Side-chain substitutions in a minibinder against a DUF2285 domain-containing protein

A surface that mixes exposed hydrophobic side chains with charged ones poses a chemical problem: a binder has to cover the greasy parts without cutting the nearby charges off from water or a partner. This site on a DUF2285 domain-containing protein from Hyphomicrobiales is such a surface, formed mostly by helices.

Target sequence: MPKQPNSHIANAAPTSSVPTGYDEDRMLTYIRLLDASAEGTDWREVARIVLHIDPEREPERAFRAWATHLARARWMTRKRNELRQLHDEWWG

Starting binder, a helical design of 65 residues: SVEEQRRQVSSLISRLSKVRPKIAKAFGEFLQEKIRQVKTPAQMATVDSMIAALHYIVDSFEALN

Folding the sequences together gives this model.
Amino acid sequence: MPKQPNSHIANAAPTSSVPTGYDEDRMLTYIRLLDASAEGTDWREVARIVLHIDPEREPERAFRAWATHLARARWMTRKRNELRQLHDEWWG
Amino acid sequence: SVEEQRRQVSSLISRLSKVRPKIAKAFGEFLQEKIRQVKTPAQMATVDSMIAALHYIVDSFEALN
């Protein structure tokens, strides 16, 4: 089932030390956040386009959702990279 | 390398399609297009970070199910 882009974005991303079902449902969102960040896209436009939160009507919600979900996406990248590097050091 | 990126994406998308085939198709198309557009080391690093995040989430699908 394709995800609905705007129906399940929490006000803040999870802080669990492991991925959750929410993270699984939002994986495209996380990937698009990483892409937009690398392009230097203004966070307001990212919140509007990727998260479907109007930054003019709900600026605090939009910022918190953007910041926490982007941090979560970056955390996942770091966790994978750390595991890959540890594997290489122990078995390479 | 771009070729290694393609292999990683293909492998992850194949695993994802067993659970979420429509999402896997969309992800595959999106990521393969991003890989095709890579021209700079910065663009390659961006794609690497996206693949890494996807990899971490796909691994956890099997742990959560």

All structures and outcomes described here were predicted by computation, and none was checked in the laboratory.

The first design changed K to H at position 34 and M to Y at position 50, and the modelled interaction became much weaker than that of the start. Binder K34, on helix 2, had formed salt bridges with target D35 and E39, while binder M50, on helix 3, had rested against target I31, L34 and D35. The variant could not be placed reliably. Lost charge or a bulky ring could each have been responsible.

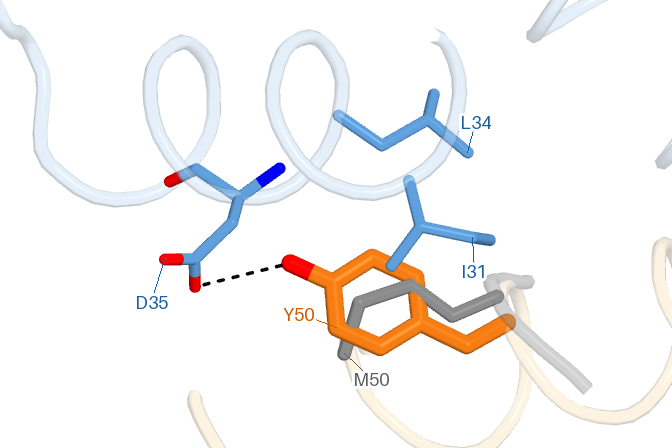
M to Y at position 50 beside target I31, L34 and D35, with the old side chain gray, the new one orange and target residues blue. These views use one predicted model apiece and draw its polar contacts as dashes; the text follows the consensus of the predictions, so the two can differ.

Combining I to M at position 23 with M to K at position 50 weakened the modelled interaction greatly. Binder I23, on helix 2, had touched target K3. No dependable arrangement emerged for the new complex. A charge beside the hydrophobic target I31 and L34 may have been costly, but the two substitutions were not separated.

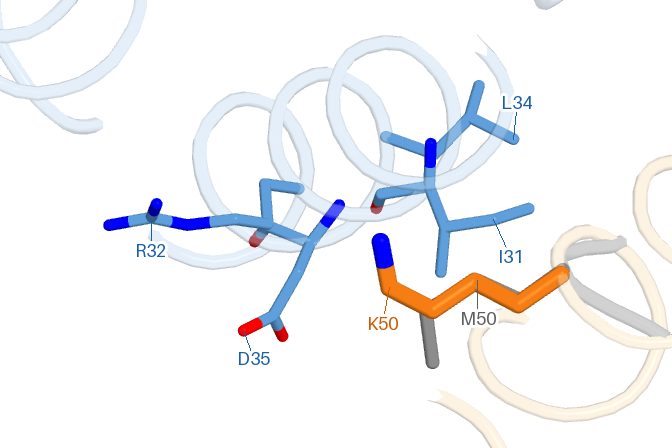
M to K at position 50, laid onto the earlier design's pose, with target I31, R32, L34 and D35.

With F to S at position 30, the modelled interaction was far weaker. The phenylalanine, on binder helix 2, had covered target I31 and D35, and with serine the binder's placement became uncertain. A small polar side chain probably could not replace the broad surface that the ring offered to the target's isoleucine.

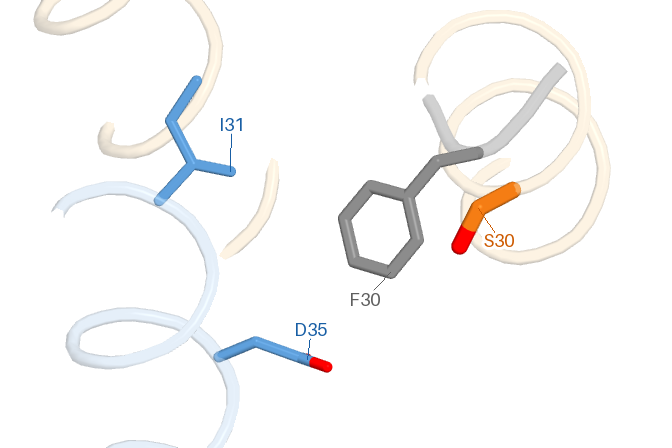
F to S at position 30, with target I31 and D35.

S to W at position 60 left the modelled interaction about as strong as before. The serine, on binder helix 3, had touched P19 in a target loop. Tryptophan lay against target V18 and P19 and donated a hydrogen bond to the P19 backbone. These added contacts brought no evident benefit, and serine was kept.

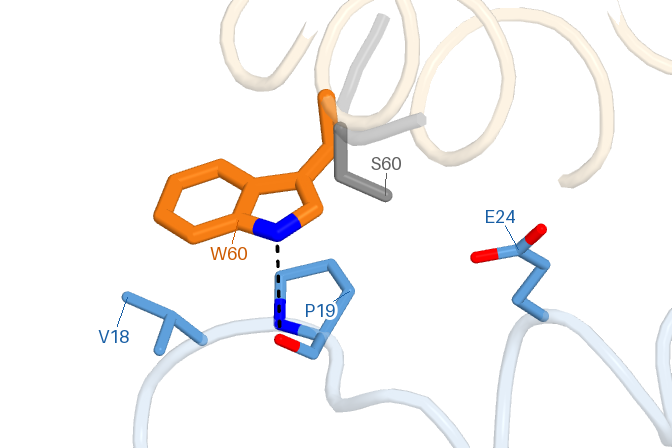
S to W at position 60, near target V18, P19 and E24.

A design carrying M to Q at position 50 and A to Q at position 52 had a much weaker modelled interaction. On helix 3, binder M50 had met target I31, L34 and D35, and binder A52 had sat against target T77 and R80. Both nonpolar side chains became amides, one much larger than before. Without a trustworthy structure or separate substitutions, this design could not show which mattered.

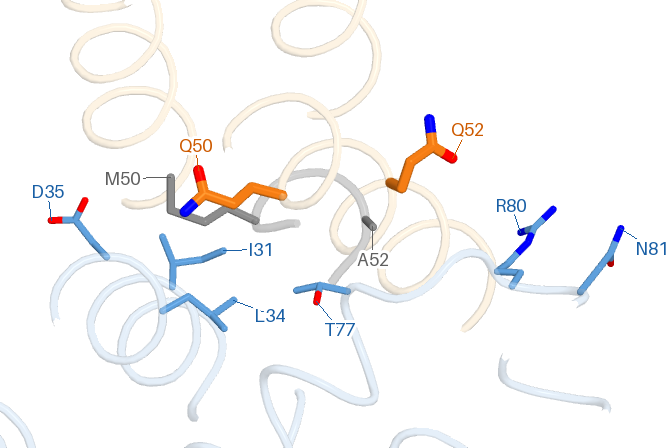
M to Q at position 50 and A to Q at position 52, with target I31, L34, D35, T77 and R80.

Substituting F to H at position 61 made little difference to the modelled interaction. Both rings, on binder helix 3, leaned on target E24, and histidine also formed a hydrogen bond with it. Elsewhere, binder K34 lost its packing against target D35. The gain and loss may have offset each other, and the start remained the running best.

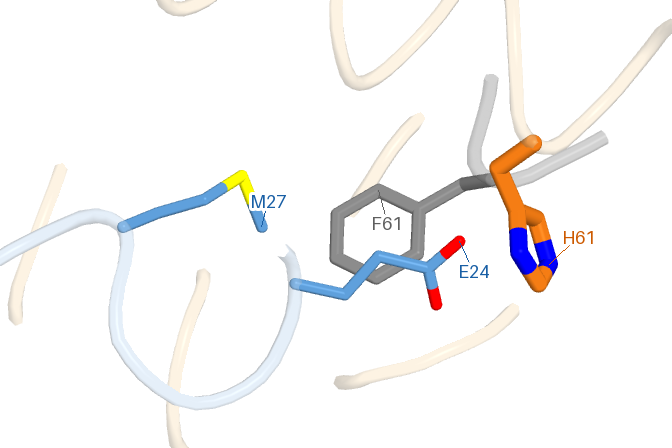
F to H at position 61, beside target E24 and M27.

The modelled interaction weakened sharply with I to V at position 57. The isoleucine had reached from binder helix 3 to target E24, M27 and M76, whereas the valine variant found no well-defined position on the target. Valine is only one carbon smaller, which suggested that reaching far enough toward the two methionines was important.

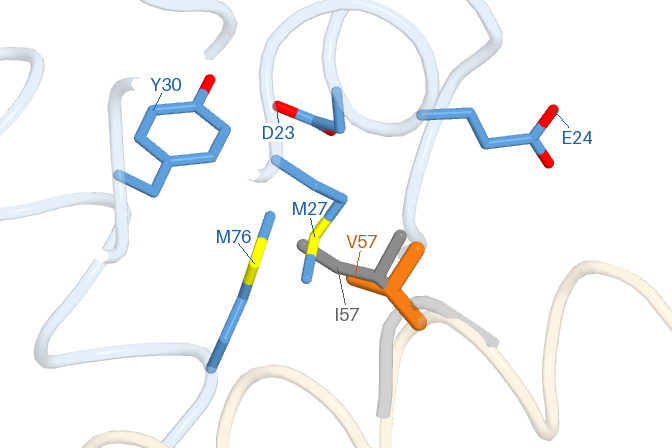
I to V at position 57, among target D23, E24, M27, Y30 and M76.

A to V at position 52 made the modelled interaction far weaker. Alanine had placed its methyl group against target T77 and R80, and with valine the complex could not be predicted with confidence. The helix probably approached too closely here to admit a branched side chain. Crowding would also fit the earlier result with glutamine at this position.

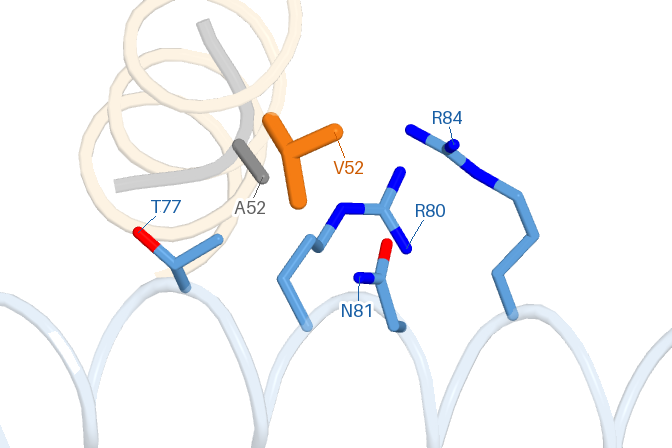
A to V at position 52, with target T77, R80, N81 and R84.

Together, Y to F at position 56 and L to K at position 64 left the modelled interaction essentially unchanged. On binder helix 3, phenylalanine retained the tyrosine's contacts with target P19, W75, M76 and K79 but lost R80 and L83. Binder L64 had only grazed target P19 and E24, while lysine formed a salt bridge with E24. The substitutions may have been individually neutral or may have cancelled out. The pair was not carried forward.

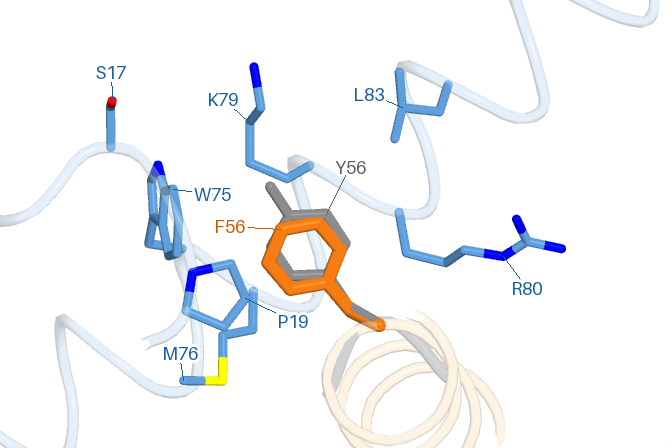
Y to F at position 56, surrounded by target P19, W75, M76, K79, R80 and L83.

Y to D at position 56 gave a much weaker modelled interaction. The tyrosine had nestled among target P19, W75, M76, K79, R80 and L83, and the aspartate variant had no reliable placement. Although an acid might seem suited to the nearby lysine and arginine, this pocket apparently depended on a large ring, which both tyrosine and phenylalanine supplied.

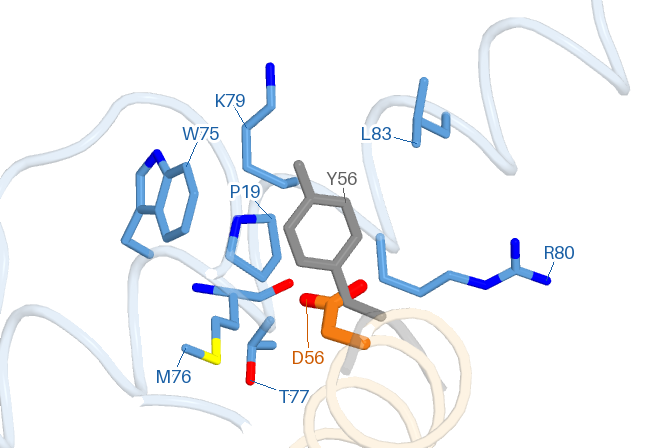
Y to D at position 56, laid onto the earlier design's pose, with target P19, W75, M76, K79, R80 and L83.

With I to L at position 57, the modelled interaction became stronger. Leucine kept the contacts with target M27 and M76 and touched P19 and D23 in place of E24, while binder S49 stopped packing against target T77. Leucine has the same volume as isoleucine but branches farther from the backbone, so it probably filled this space better, consistent with the shorter valine faring poorly. This design became the running best.

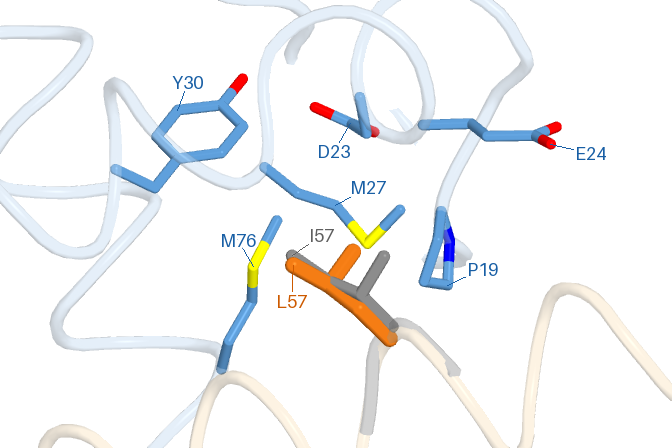
I to L at position 57, among target P19, D23, E24, M27 and M76.

On that background, A to N at position 53 greatly weakened the modelled interaction. The alanine, on binder helix 3, had touched target M76, and the asparagine variant yielded no credible complex. As at position 52, space was probably tight, and a polar amide would also be a poor match for methionine.

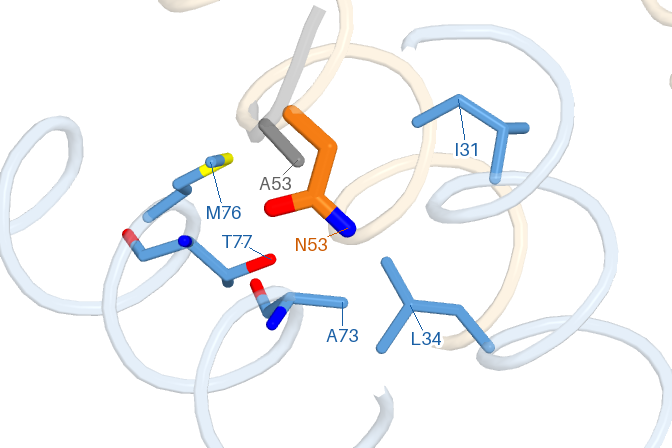
A to N at position 53, laid onto the earlier design's pose, with target I31, L34, A73, M76 and T77.

F to Y at position 27 left the modelled interaction far weaker than that of the running best. The phenylalanine, on binder helix 2, had lain across target M27, L28 and I31. Tyrosine kept the first two, lost I31 and formed a hydrogen bond to the target L28 backbone. The contacts alone did not explain so large a drop, though fitting an extra hydroxyl into a crowded hydrophobic patch may have been costly.

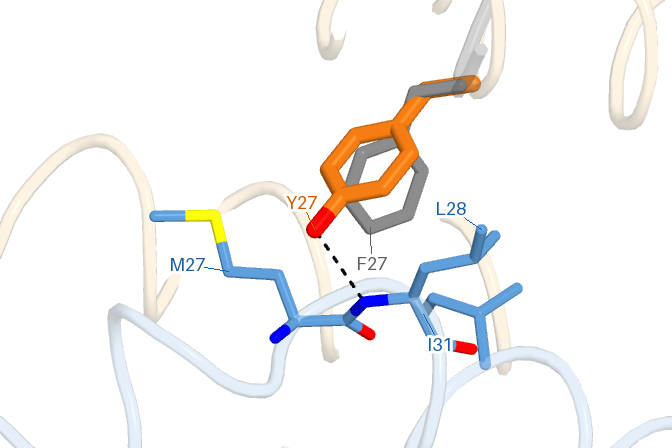
F to Y at position 27, facing target M27, L28 and I31.

F to V at position 27 made the modelled interaction far stronger. Valine itself touched only target M27 and L28, giving up I31, but its neighbours gained contacts: binder I23 with target M27, binder F30 with target L28, and binder L31 with target I31. An aromatic ring here may have propped helix 2 away from the target, with the smaller side chain letting it settle. V27 joined L57 in the running best.

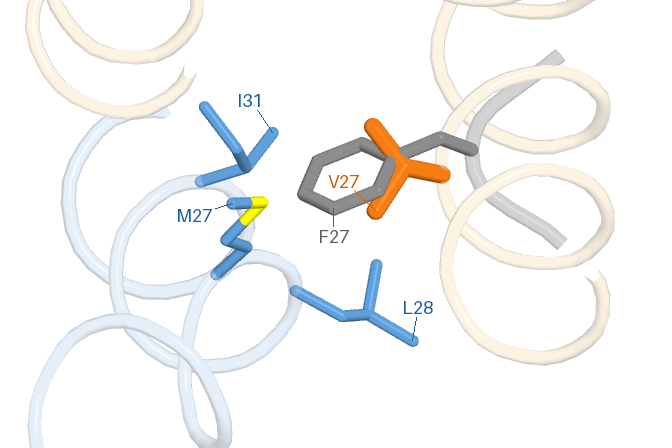
F to V at position 27, facing target M27, L28 and I31.

The modelled interaction held roughly steady after F to Y at position 30. Either ring covered target L28, I31, R32 and D35. Tyrosine added a hydrogen bond to target D35, while binder A53 lost touch with target M76. Taken with the serine result, this suggested that the ring mattered and the hydroxyl was optional. Phenylalanine was retained.

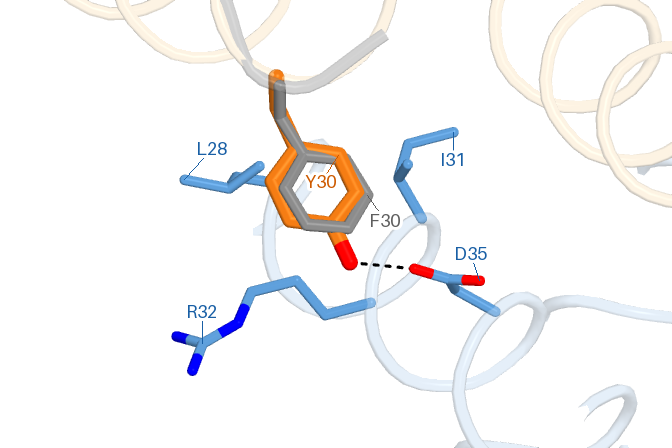
F to Y at position 30, with target L28, I31, R32 and D35.

Pairing F to Y at position 30 with S to T at position 60 produced no clear change in the modelled interaction. The hydrogen bond to target D35 appeared again, as did the loss of contact between binder A53 and target M76. Threonine touched target P19 just as serine had, its extra methyl apparently adding little. Neither substitution was kept.

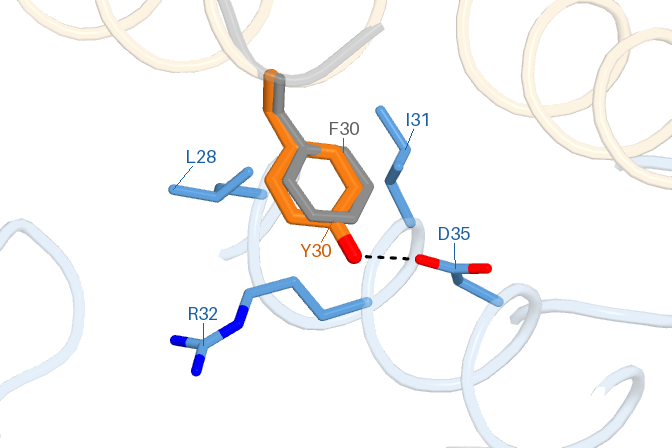
F to Y at position 30 in the paired design, with target L28, I31, R32 and D35.

A design with F to V at position 61 and L to K at position 64 had a stronger modelled interaction. In the running best, binder F61 had spread over target P19, T20, D23, E24 and M27, and binder L64 had made no consistent contact. Valine touched only target E24, while lysine lay along E24, formed a salt bridge with it and donated a hydrogen bond to the target P19 backbone. Among other shifts, binder V27 gained target I31 and binder L57 regained target E24, whereas binder R20 lost a salt bridge to E24 and binder A53 lost target M76. The smaller valine may have made room for the lysine, but neither was tried alone. Both were carried forward.

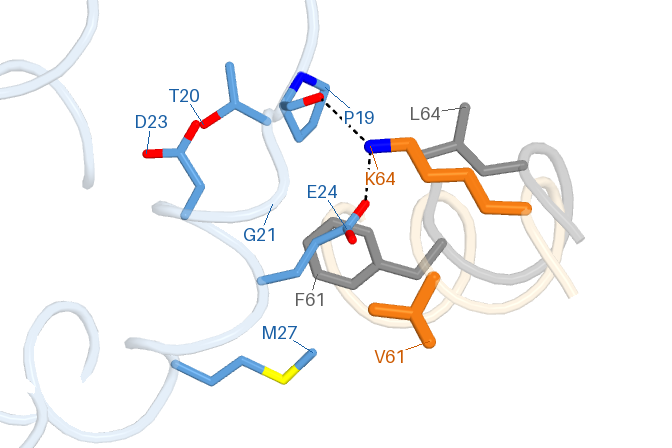
F to V at position 61 and L to K at position 64, with target P19, T20, D23, E24 and M27.

M to Q at position 50 left the modelled interaction at about the same strength. Glutamine kept the methionine's packing against target I31 and L34 and formed hydrogen bonds with target D35 and the I31 backbone. Its similar length and satisfied amide probably made it an adequate replacement. This pointed to position 52 as the likelier problem in the double-glutamine design, although the backgrounds differed. Methionine stayed.

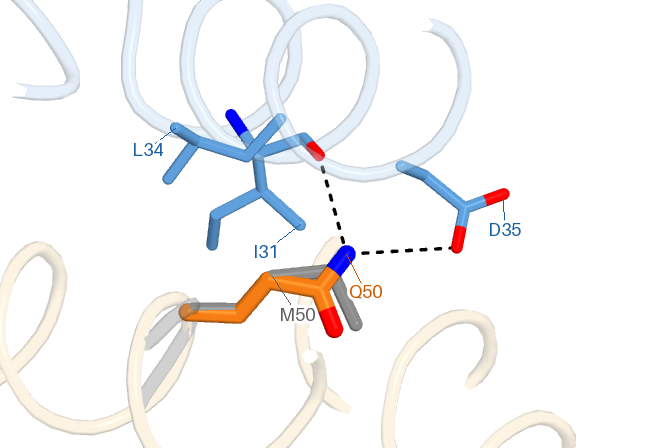
M to Q at position 50, beside target I31, L34 and D35.

The best design overall carried F to V at position 27, I to L at position 57, F to V at position 61 and L to K at position 64. Its modelled interaction was far stronger than that of the start, and its interface was predicted with confidence.

Final binder sequence: SVEEQRRQVSSLISRLSKVRPKIAKAVGEFLQEKIRQVKTPAQMATVDSMIAALHYLVDSVEAKN

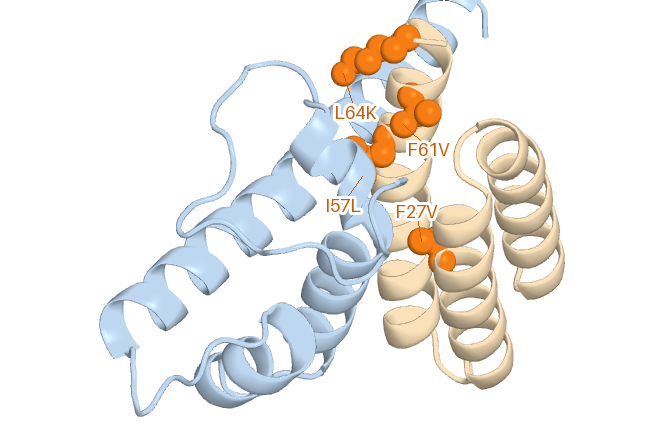
The whole final complex, with the target pale blue, the binder pale orange and side chains that differ from the start as orange spheres.

The predictions favored a closely fitted hydrophobic centre over target M27, L28, I31 and M76. On the binder, that meant a compact valine at position 27, an aromatic ring at 30, leucine at 57, and another ring at 56 for the pocket around target P19 and W75. Positions 52 and 53 did best as alanine, and position 50 accepted the flexible, uncharged methionine or glutamine. Around this centre, the favored design paired charges: binder R20 with target D25, binder K34 with target D35 and E39, binder D59 with target R80, and binder K64 with target E24. That last lysine was part of an improvement when accompanied by valine at 61, while position 60 tolerated both small and large side chains.

The predictions disfavored rings at binder position 27, larger side chains at 52 or 53, a shorter one at 57, and small polar replacements for the rings at 30 and 56. Tyrosine and lysine at 50 were also suspect, though each was seen only alongside another substitution. Extra hydrogen bonds did not by themselves strengthen the modelled interaction, which appeared to respond more to side chains whose size and shape let both helices lie snugly on the target.